The binder covered a surface of a cupin from Saccharolobus made up of several strands and the loops around them, with charged and polar side chains lying beside aromatic and aliphatic ones.

Target sequence: MEYYLDNVENIKIEPVTIKGSHNAFIQWLVTKEIGSNKYAVRHFIIKPKGIIAHHKHKYSETLFIIKGTGRVCINGITKEVNKGDFVFINSNIPHQLRNDGTEDFEFICVISYEDDMNIVPIDVPCEQR

Starting design, a 92-residue minibinder: NLSKKEKERLIKKIKEKLKELVKKEYEKFKSFLDDEEFLEEYIEEAAEAILSYLKGYGINLENLTLEQLEEIIDNFGNNLADYYEYIKEKKQ

Folding the sequences together gives this model.
């Protein structure tokens, strides 16, 4: 396969399944299935009051915000992010994302494929303030 | 990496487990039991979502244990109401 071209409207929407998450959804855009062996590209939708729960994993990720406003907590520090912002979260750095607003919060997420793709839920609050 | 027949067996196992979880949740949400056509469609959508999760993270389906699969399905069950409402919204 030389290339792959599609639209998110044709991609199945799935729930984020990390324990403690709710009203958060994912679409898998680019994966090993189409020949991307080093990284995956995903589209996330966090509905108002939705959360991707506090967790960590060996793979790193980069977020690029395409819609709305969200709050990203990284290693205990929360930042507000808006359309056009991008965020790199390095290997094993704990993080949480939430939408405290009234509109959908959406971002593109690029992750590395690692030898360990397990996700570790973290039962303590992300914010240390 | 799985044959067509092996994938069909995996999907069947996922659907069976999801039906057990949905029945457990549905005793809390009685109105959900009124629409068997939507329930079947919901189970199909949820099973495809779990398969997509496995493929997206590059989980080797040939080495997947039943215990690993059940844990993934249980985590999906924790989001059951949210997913049900989202799928219902998208079909309207």

The binder's second helix ran past target Lys12 and Glu14 toward Trp28 and Arg42, while its third helix followed the target from Ile13 to Phe25. All structures and binding changes described here were computed, and none was checked by experiment. Each step edited the baseline, meaning the best design up to that point.

## Step 1: Lys55Ile

The Lys55Ile variant was expected to bind the cupin more tightly than the starting design. On helix 2, Lys55 had formed a salt bridge with target Glu33, and isoleucine rested against that residue instead. Binder Lys7 took over the salt bridge and binder Tyr57 reached target Met117, so the design may have gained packing without sacrificing the charge pairing. Ile55 was kept.

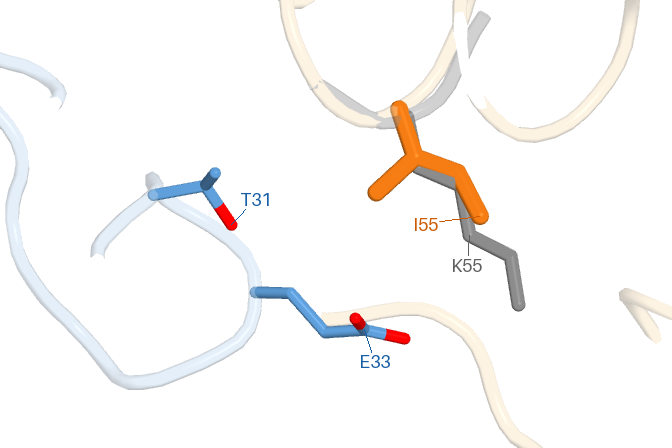
Lys55Ile beside target Thr31 and Glu33, with the old side chain in gray, the new one in orange and target residues in blue. The close-ups each come from a single predicted structure, whose polar contacts are dashed; the text counts only contacts that most of the models share.

## Step 2: Tyr57Ile and Ile59His

For Tyr57Ile with Ile59His, the binding prediction was unfavorable. Tyr57, on helix 2, had nestled among target Trp28, Tyr59, Ile111, Met117 and Ile119 and hydrogen-bonded to Arg42. The smaller isoleucine reached only Trp28. In the adjoining binder loop, His59 lost the contact that Ile59 had made with target Met117. An underfilled pocket was a likely cause, although the two edits were not separated. Both were dropped.

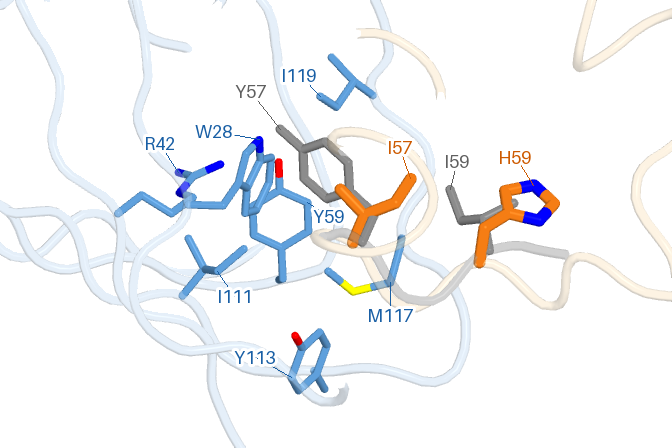
Tyr57Ile and Ile59His among target residues including Trp28, Arg42, Tyr59 and Met117.

## Step 3: Glu20Lys and Tyr53His

With Glu20Lys and Tyr53His, the design was a stronger predicted binder than the baseline. Binder position 20, on helix 1, had no lasting contact with the target in either form. On helix 2, Tyr53 had only grazed target Thr17 and Ile119, and histidine just brushed Thr17. These contacts did not explain the gain. Both edits were carried forward.

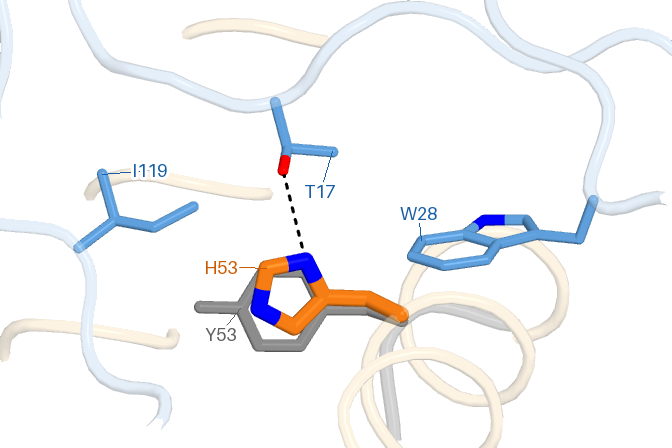
Tyr53His near target Thr17, Trp28 and Ile119.

## Step 4: Asn75Gly and Tyr86Val

The variant carrying Asn75Gly and Tyr86Val showed reduced binding in the prediction. Both edits were on helix 3. Asn75 had hydrogen-bonded to the backbone of target Val16 and Ser21, whereas glycine merely skimmed Thr17. Val86 still met target Ile13 and Phe25 but no longer reached Lys47. Either loss could have mattered, as could the poor helix-forming tendency of glycine. The baseline stayed as it was.

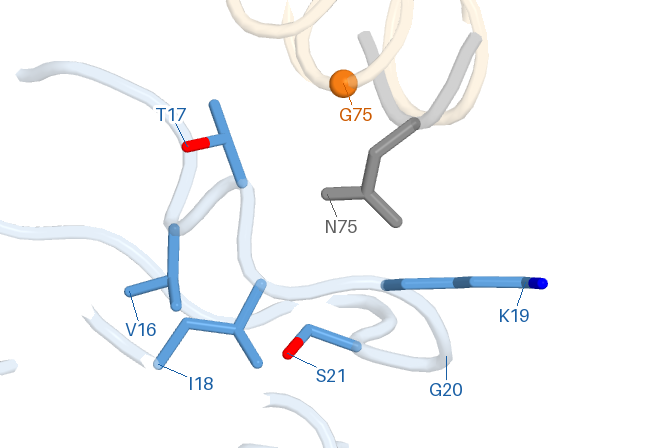
Asn75Gly against the target loop from Val16 to Ser21.

## Step 5: Glu48Gln, Ser52Arg, Ile55Phe and Lys90Leu

Relative to the baseline, Glu48Gln, Ser52Arg, Ile55Phe and Lys90Leu made the modelled interaction much weaker. On helix 2, the neutral Gln48 lost the salt bridge to target Lys12. Arg52 replaced serine's hydrogen bond to target Glu14 with a salt bridge but also lay against the positive Lys12, and Phe55 stayed on target Glu33. On helix 3, Leu90 largely lost lysine's contact with target Ile13. The cost could not be assigned to one edit, and all were discarded.

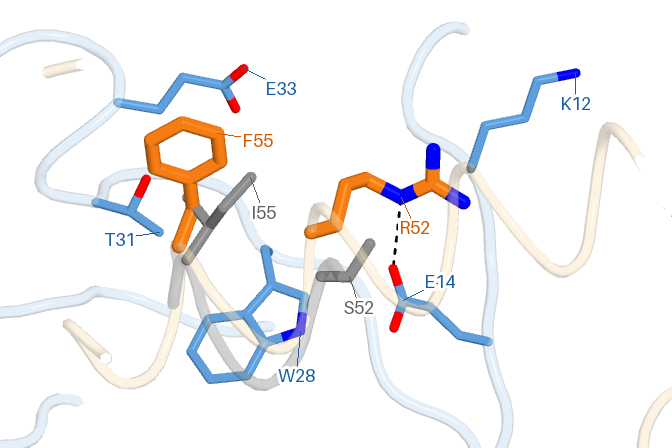
Ser52Arg and Ile55Phe with target Lys12, Glu14, Trp28, Thr31 and Glu33.

## Step 6: Leu33Tyr, Asn60Asp, Leu66Asp and Phe76Ser

The binder was modified through Leu33Tyr, Asn60Asp, Leu66Asp and Phe76Ser, and its predicted affinity rose. Binder loop positions 33 and 60 and helix 3 position 66 made no stable target contact before or after. Further along helix 3, Phe76 had leaned on target Pro15, while serine sat against Thr17.

Binder Ala49, His53 and Asn75 gained packing on target Glu14, Thr17 and Lys19, respectively, although the salt bridges from binder Lys7 and Glu48 disappeared. Removing the bulky ring may have let the helices settle against the loop, but that edit was never tried alone. All four entered the baseline.

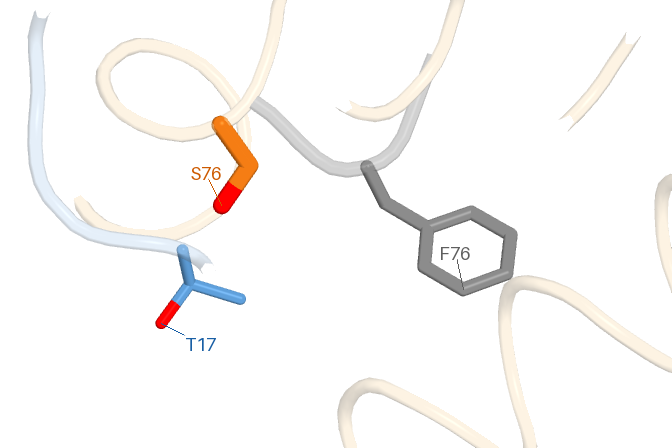
Phe76Ser beside target Thr17, with the old binder laid onto the new pose.

## Step 7: Glu45Lys

The Glu45Lys variant was expected to bind about as tightly as the baseline. Reversing this helix 2 charge removed a salt bridge to target Lys12. However, binder Glu48 formed one in its place and binder Ser52 hydrogen-bonded to the same lysine, which plausibly made up the difference. Glu45 was retained.

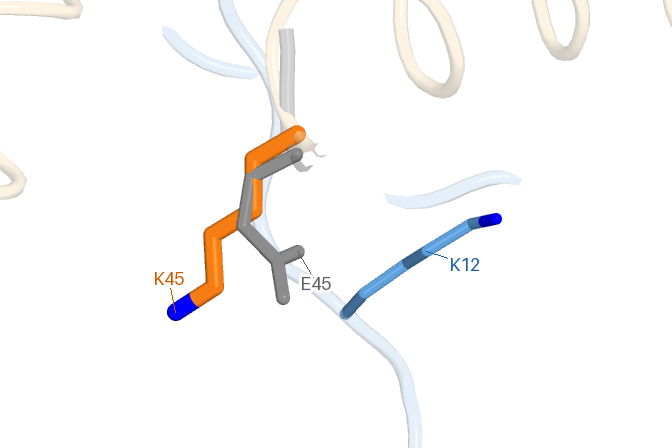
Glu45Lys next to target Lys12.

## Step 8: Tyr57Phe and Gly58Phe

Tyr57Phe with Gly58Phe was computed to be strongly unfavorable for binding. The binder could not be placed reliably on the target, so there were no new contacts to interpret. Phenylalanine at 57 lacked the hydroxyl for bonding to target Arg42, and a ring at loop position 58 added bulk where glycine had lightly touched target Tyr113. Either might have been responsible, and neither was kept.

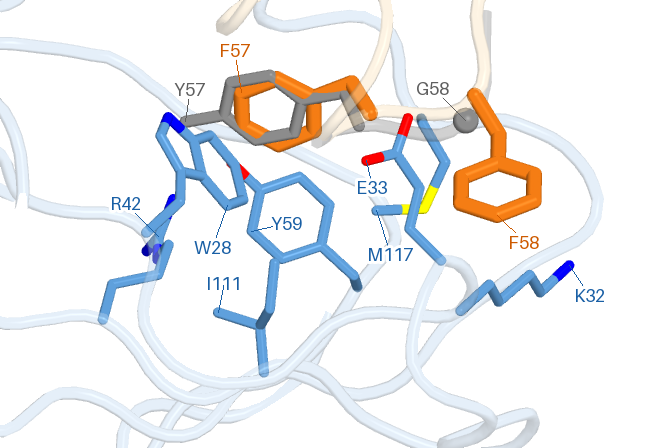
Tyr57Phe and Gly58Phe with target residues including Trp28, Glu33, Arg42 and Met117.

## Step 9: Ala81Phe

As a variant of the baseline, Ala81Phe was a weaker predicted binder. Neither side chain at this helix 3 position held a contact with the target, but nearby binder Asn79 lost its packing on target Pro15. Any effect was presumably indirect, perhaps a shift of the helix to accommodate the ring. Alanine stayed.

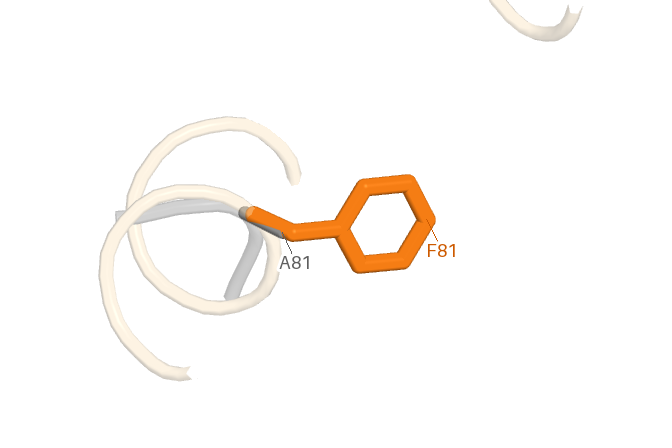
Ala81Phe, with no target residue close enough to be drawn.

## Step 10: Tyr86His

The Tyr86His variant showed sharply reduced predicted binding. Tyrosine on helix 3 had spanned target Ile13 and Phe25, while histidine kept only Phe25. Binder Asn79 also lost its contact with target Pro15 and its hydrogen bonds to the backbone of Asn23 and Ala24. A smaller, more polar ring probably covered this hydrophobic patch less well and loosened the helix. The edit was rejected.

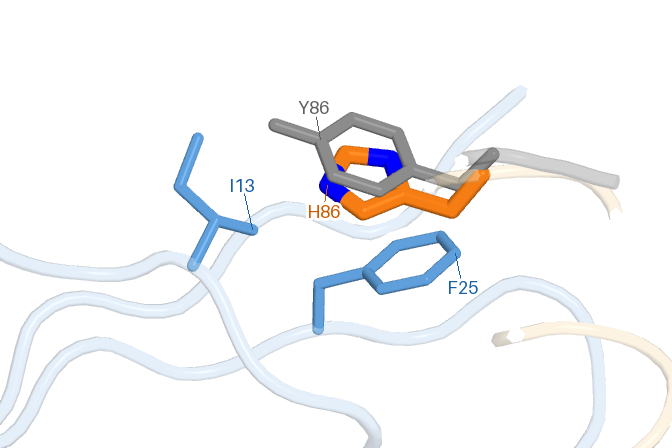
Tyr86His beside target Ile13 and Phe25.

## Step 11: Tyr57Leu

Compared with the baseline, Tyr57Leu made the computed interaction far weaker. Leucine still touched target Trp28, Tyr59 and Met117, but lost Ile111, Ile119 and the hydrogen bond to Arg42. The contacts of binder Asn79 also rearranged. As a lone edit, this suggested that hydrophobicity was not enough and that the pocket favored tyrosine's reach, its hydroxyl or both. Tyr57 remained.

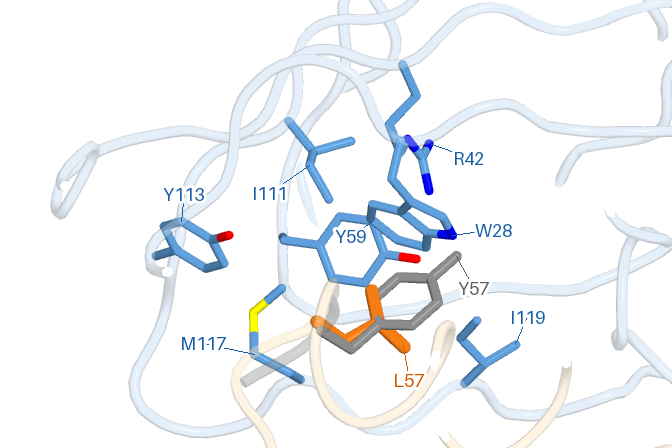
Tyr57Leu among target residues including Trp28, Arg42, Ile111 and Ile119.

## Step 12: Asn78Glu and Asn79Ser

With Asn78Glu and Asn79Ser introduced into helix 3, predicted affinity went up. Asn78 had scarcely reached target Gly20 and Ser21, whereas glutamate hydrogen-bonded to the Gly20 backbone and lay against His22. Ser79 gave up asparagine's hydrogen bonds to the backbone of target Val16, Asn23 and Ala24 and rested on Thr17 instead. Meanwhile, binder His53 gained a hydrogen bond to target Trp28. A better overall fit may have outweighed the lost bonds, and both edits were adopted.

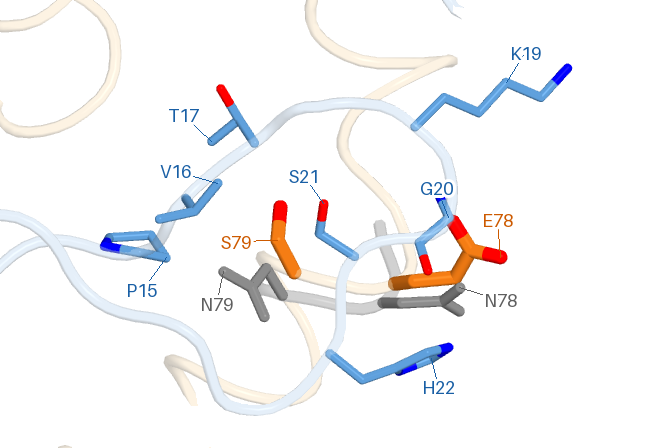
Asn79Ser and Asn78Glu along target residues including Val16, Thr17, Gly20 and His22.

## Step 13: Glu48Arg

The Glu48Arg variant was expected to hold the target more tightly than the baseline did. By this stage Glu48, on helix 2, only lay against target Lys12, without a salt bridge. Arginine kept that packing and formed a salt bridge with target Glu14, which apparently outweighed having its positive charge near Lys12. Arg48 joined the baseline.

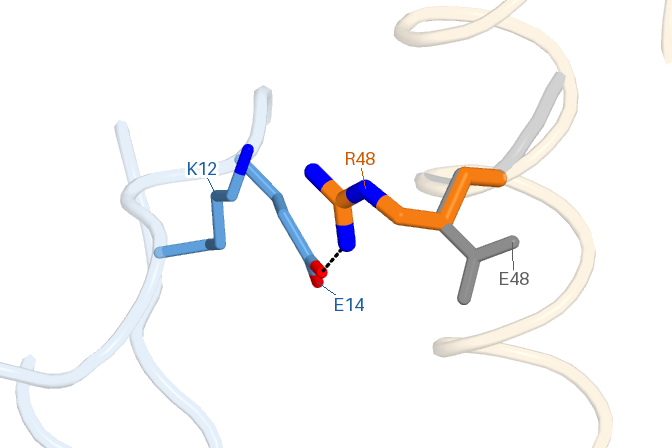
Glu48Arg with target Lys12 and Glu14.

## Step 14: Gly56Trp

The predicted effect of Gly56Trp on binding was highly unfavorable. The backbone of this helix 2 glycine had hydrogen-bonded to target Tyr113. Tryptophan lost that bond while making contact with target Trp28, Thr31 and Glu33. Binder His53 also shifted, gaining a hydrogen bond to target Thr17 but losing one to the Pro15 backbone, along with its packing on Glu14 and Thr17. The large ring probably unseated the helix, and glycine was kept.

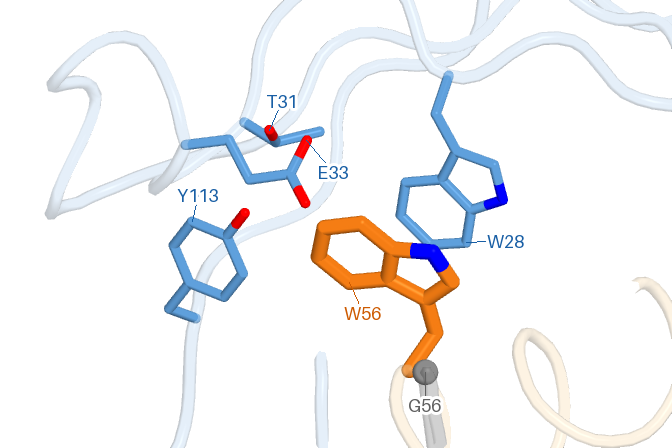
Gly56Trp near target Trp28, Thr31, Glu33 and Tyr113, with the old binder laid onto the new pose.

## Step 15: Ser79Asn

The reversion Ser79Asn gave a weaker predicted binder than the baseline. Asparagine regained a hydrogen bond to the backbone of target Val16 and touched more of that loop. On helix 2, however, binder Ile50 lost its contact with target Thr17, and binder His53 its hydrogen bond to target Trp28. This suggested that serine helped in its own right, perhaps by leaving room for the neighboring helix to engage. Ser79 stayed.

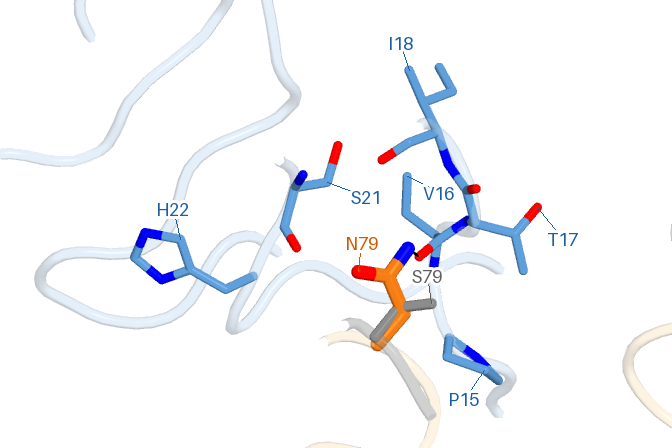
Ser79Asn beside target residues including Val16, Thr17 and Ser21.

## Step 16: Ser79Asn and Asp82Ser

The variant combining Ser79Asn and Asp82Ser showed greatly reduced binding in the model. Asn79 bonded extensively to the target backbone, yet the same contacts of binder Ile50 and His53 were lost again. Ser82, a turn further along helix 3, kept aspartate's hydrogen bond to the backbone of target Asn23 but packed against Asn23 instead of His22. The larger drop than with Ser79Asn alone suggested an added cost from Asp82Ser. Neither edit was kept.

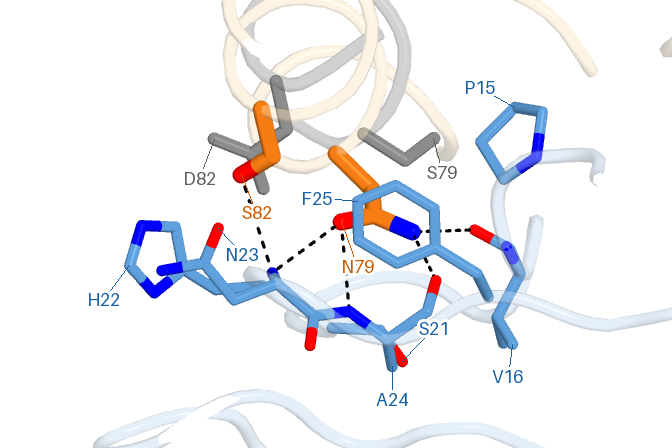
Ser79Asn and Asp82Ser with target Pro15, Val16 and Ser21 through Phe25.

## Step 17: Tyr57Trp, Ser79Gln, Asp82Glu and Tyr83Leu

Together, Tyr57Trp, Ser79Gln, Asp82Glu and Tyr83Leu left the predicted interaction much weaker than the baseline's. No trustworthy bound arrangement emerged. The edits enlarged the pocket residue on helix 2 and two loop-facing residues on helix 3. They also removed binder Tyr83, which had lain over target Glu14 and Pro15 and hydrogen-bonded to the Ile13 backbone. Crowding was plausible, but no single cause could be identified. The set was discarded.

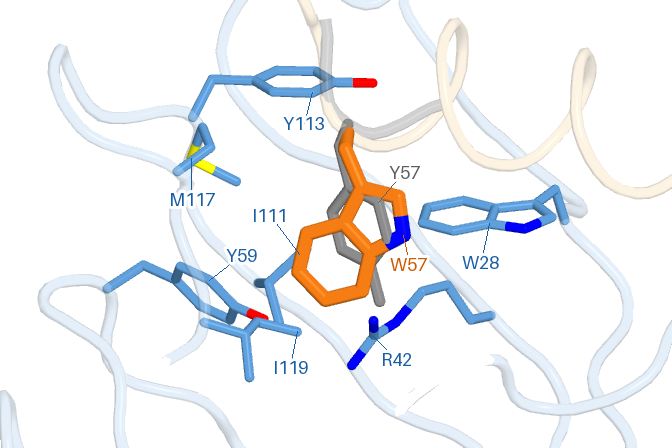
Tyr57Trp among target residues including Trp28, Arg42, Tyr59 and Ile119.

## Step 18: Glu45Lys and Asp82Ser

When the binder received Glu45Lys and Asp82Ser, its computed affinity fell. Ser82 preserved the contacts with target His22 and Asn23, but Lys45 lost the salt bridge to target Lys12. Binder Arg48 also lost its salt bridge to target Glu14, and binder Tyr83 its hydrogen bond to target Ile13. Unlike in step 7, there was no Glu48 to compensate, which may have made the charge reversal costly, though Asp82Ser could also have contributed. The baseline was unchanged.

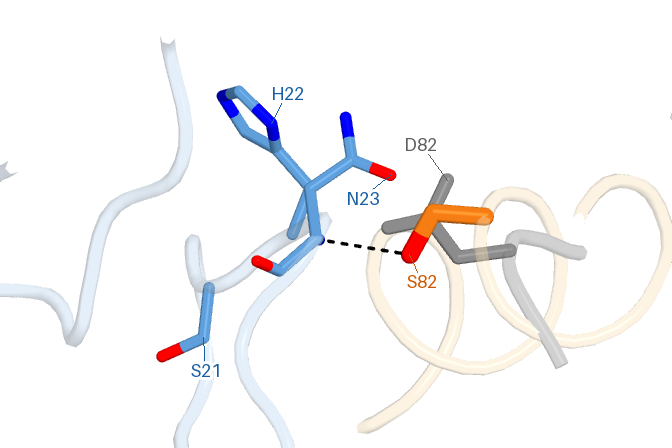
Asp82Ser beside target Ser21, His22 and Asn23.

## The final design

The best design was the baseline reached in step 13. It carried Glu20Lys, Leu33Tyr, Glu48Arg, Tyr53His, Lys55Ile, Asn60Asp, Leu66Asp, Phe76Ser, Asn78Glu and Asn79Ser. Its interface was modelled with confidence, and it was predicted to bind far better than the starting design.

Final sequence: NLSKKEKERLIKKIKEKLKKLVKKEYEKFKSFYDDEEFLEEYIEEAARAILSHLIGYGIDLENLTDEQLEEIIDNSGESLADYYEYIKEKKQ

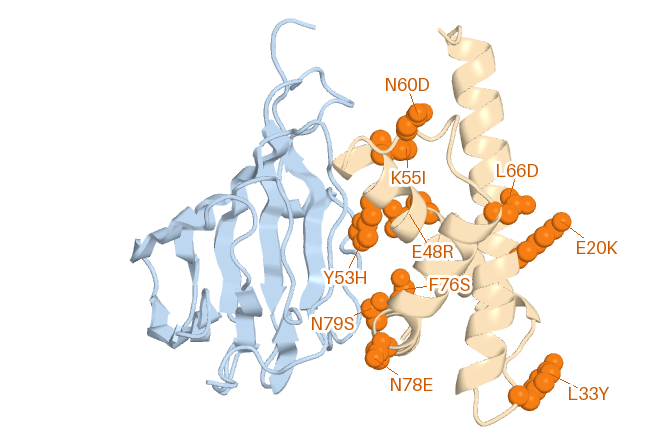
The whole final complex, with the target in pale blue, the binder in pale orange and side chains that differ from the start as orange spheres.

## What the predictions favored

The predictions favored a tyrosine anchor on each contacting helix. Binder Tyr57 filled the hydrophobic pocket beside target Trp28 while bonding to Arg42, and binder Tyr86 covered target Ile13 and Phe25. Every variant that replaced either fared worse. Binder Asp82 and Tyr83 added hydrogen bonds to the target backbone, though neither was edited alone.

Small residues were preferred at binder positions 56 and 79, which held glycine and serine, and possibly at 76, where serine arrived with other edits. Binder His53, also never tested alone, ended up hydrogen-bonded to target Trp28 and the Pro15 backbone. Opposite target Lys12 and Glu14, the favored arrangement was complementary charge from binder Glu45 and Arg48, supported by Ser52.

The predictions argued against shrinking the tyrosine anchors, adding bulk at binder positions 56, 79 or 81, and, more tentatively, making both 45 and 48 positive. Extra contacts from one side chain did not improve predicted binding when they came at the expense of the fit of helix 2.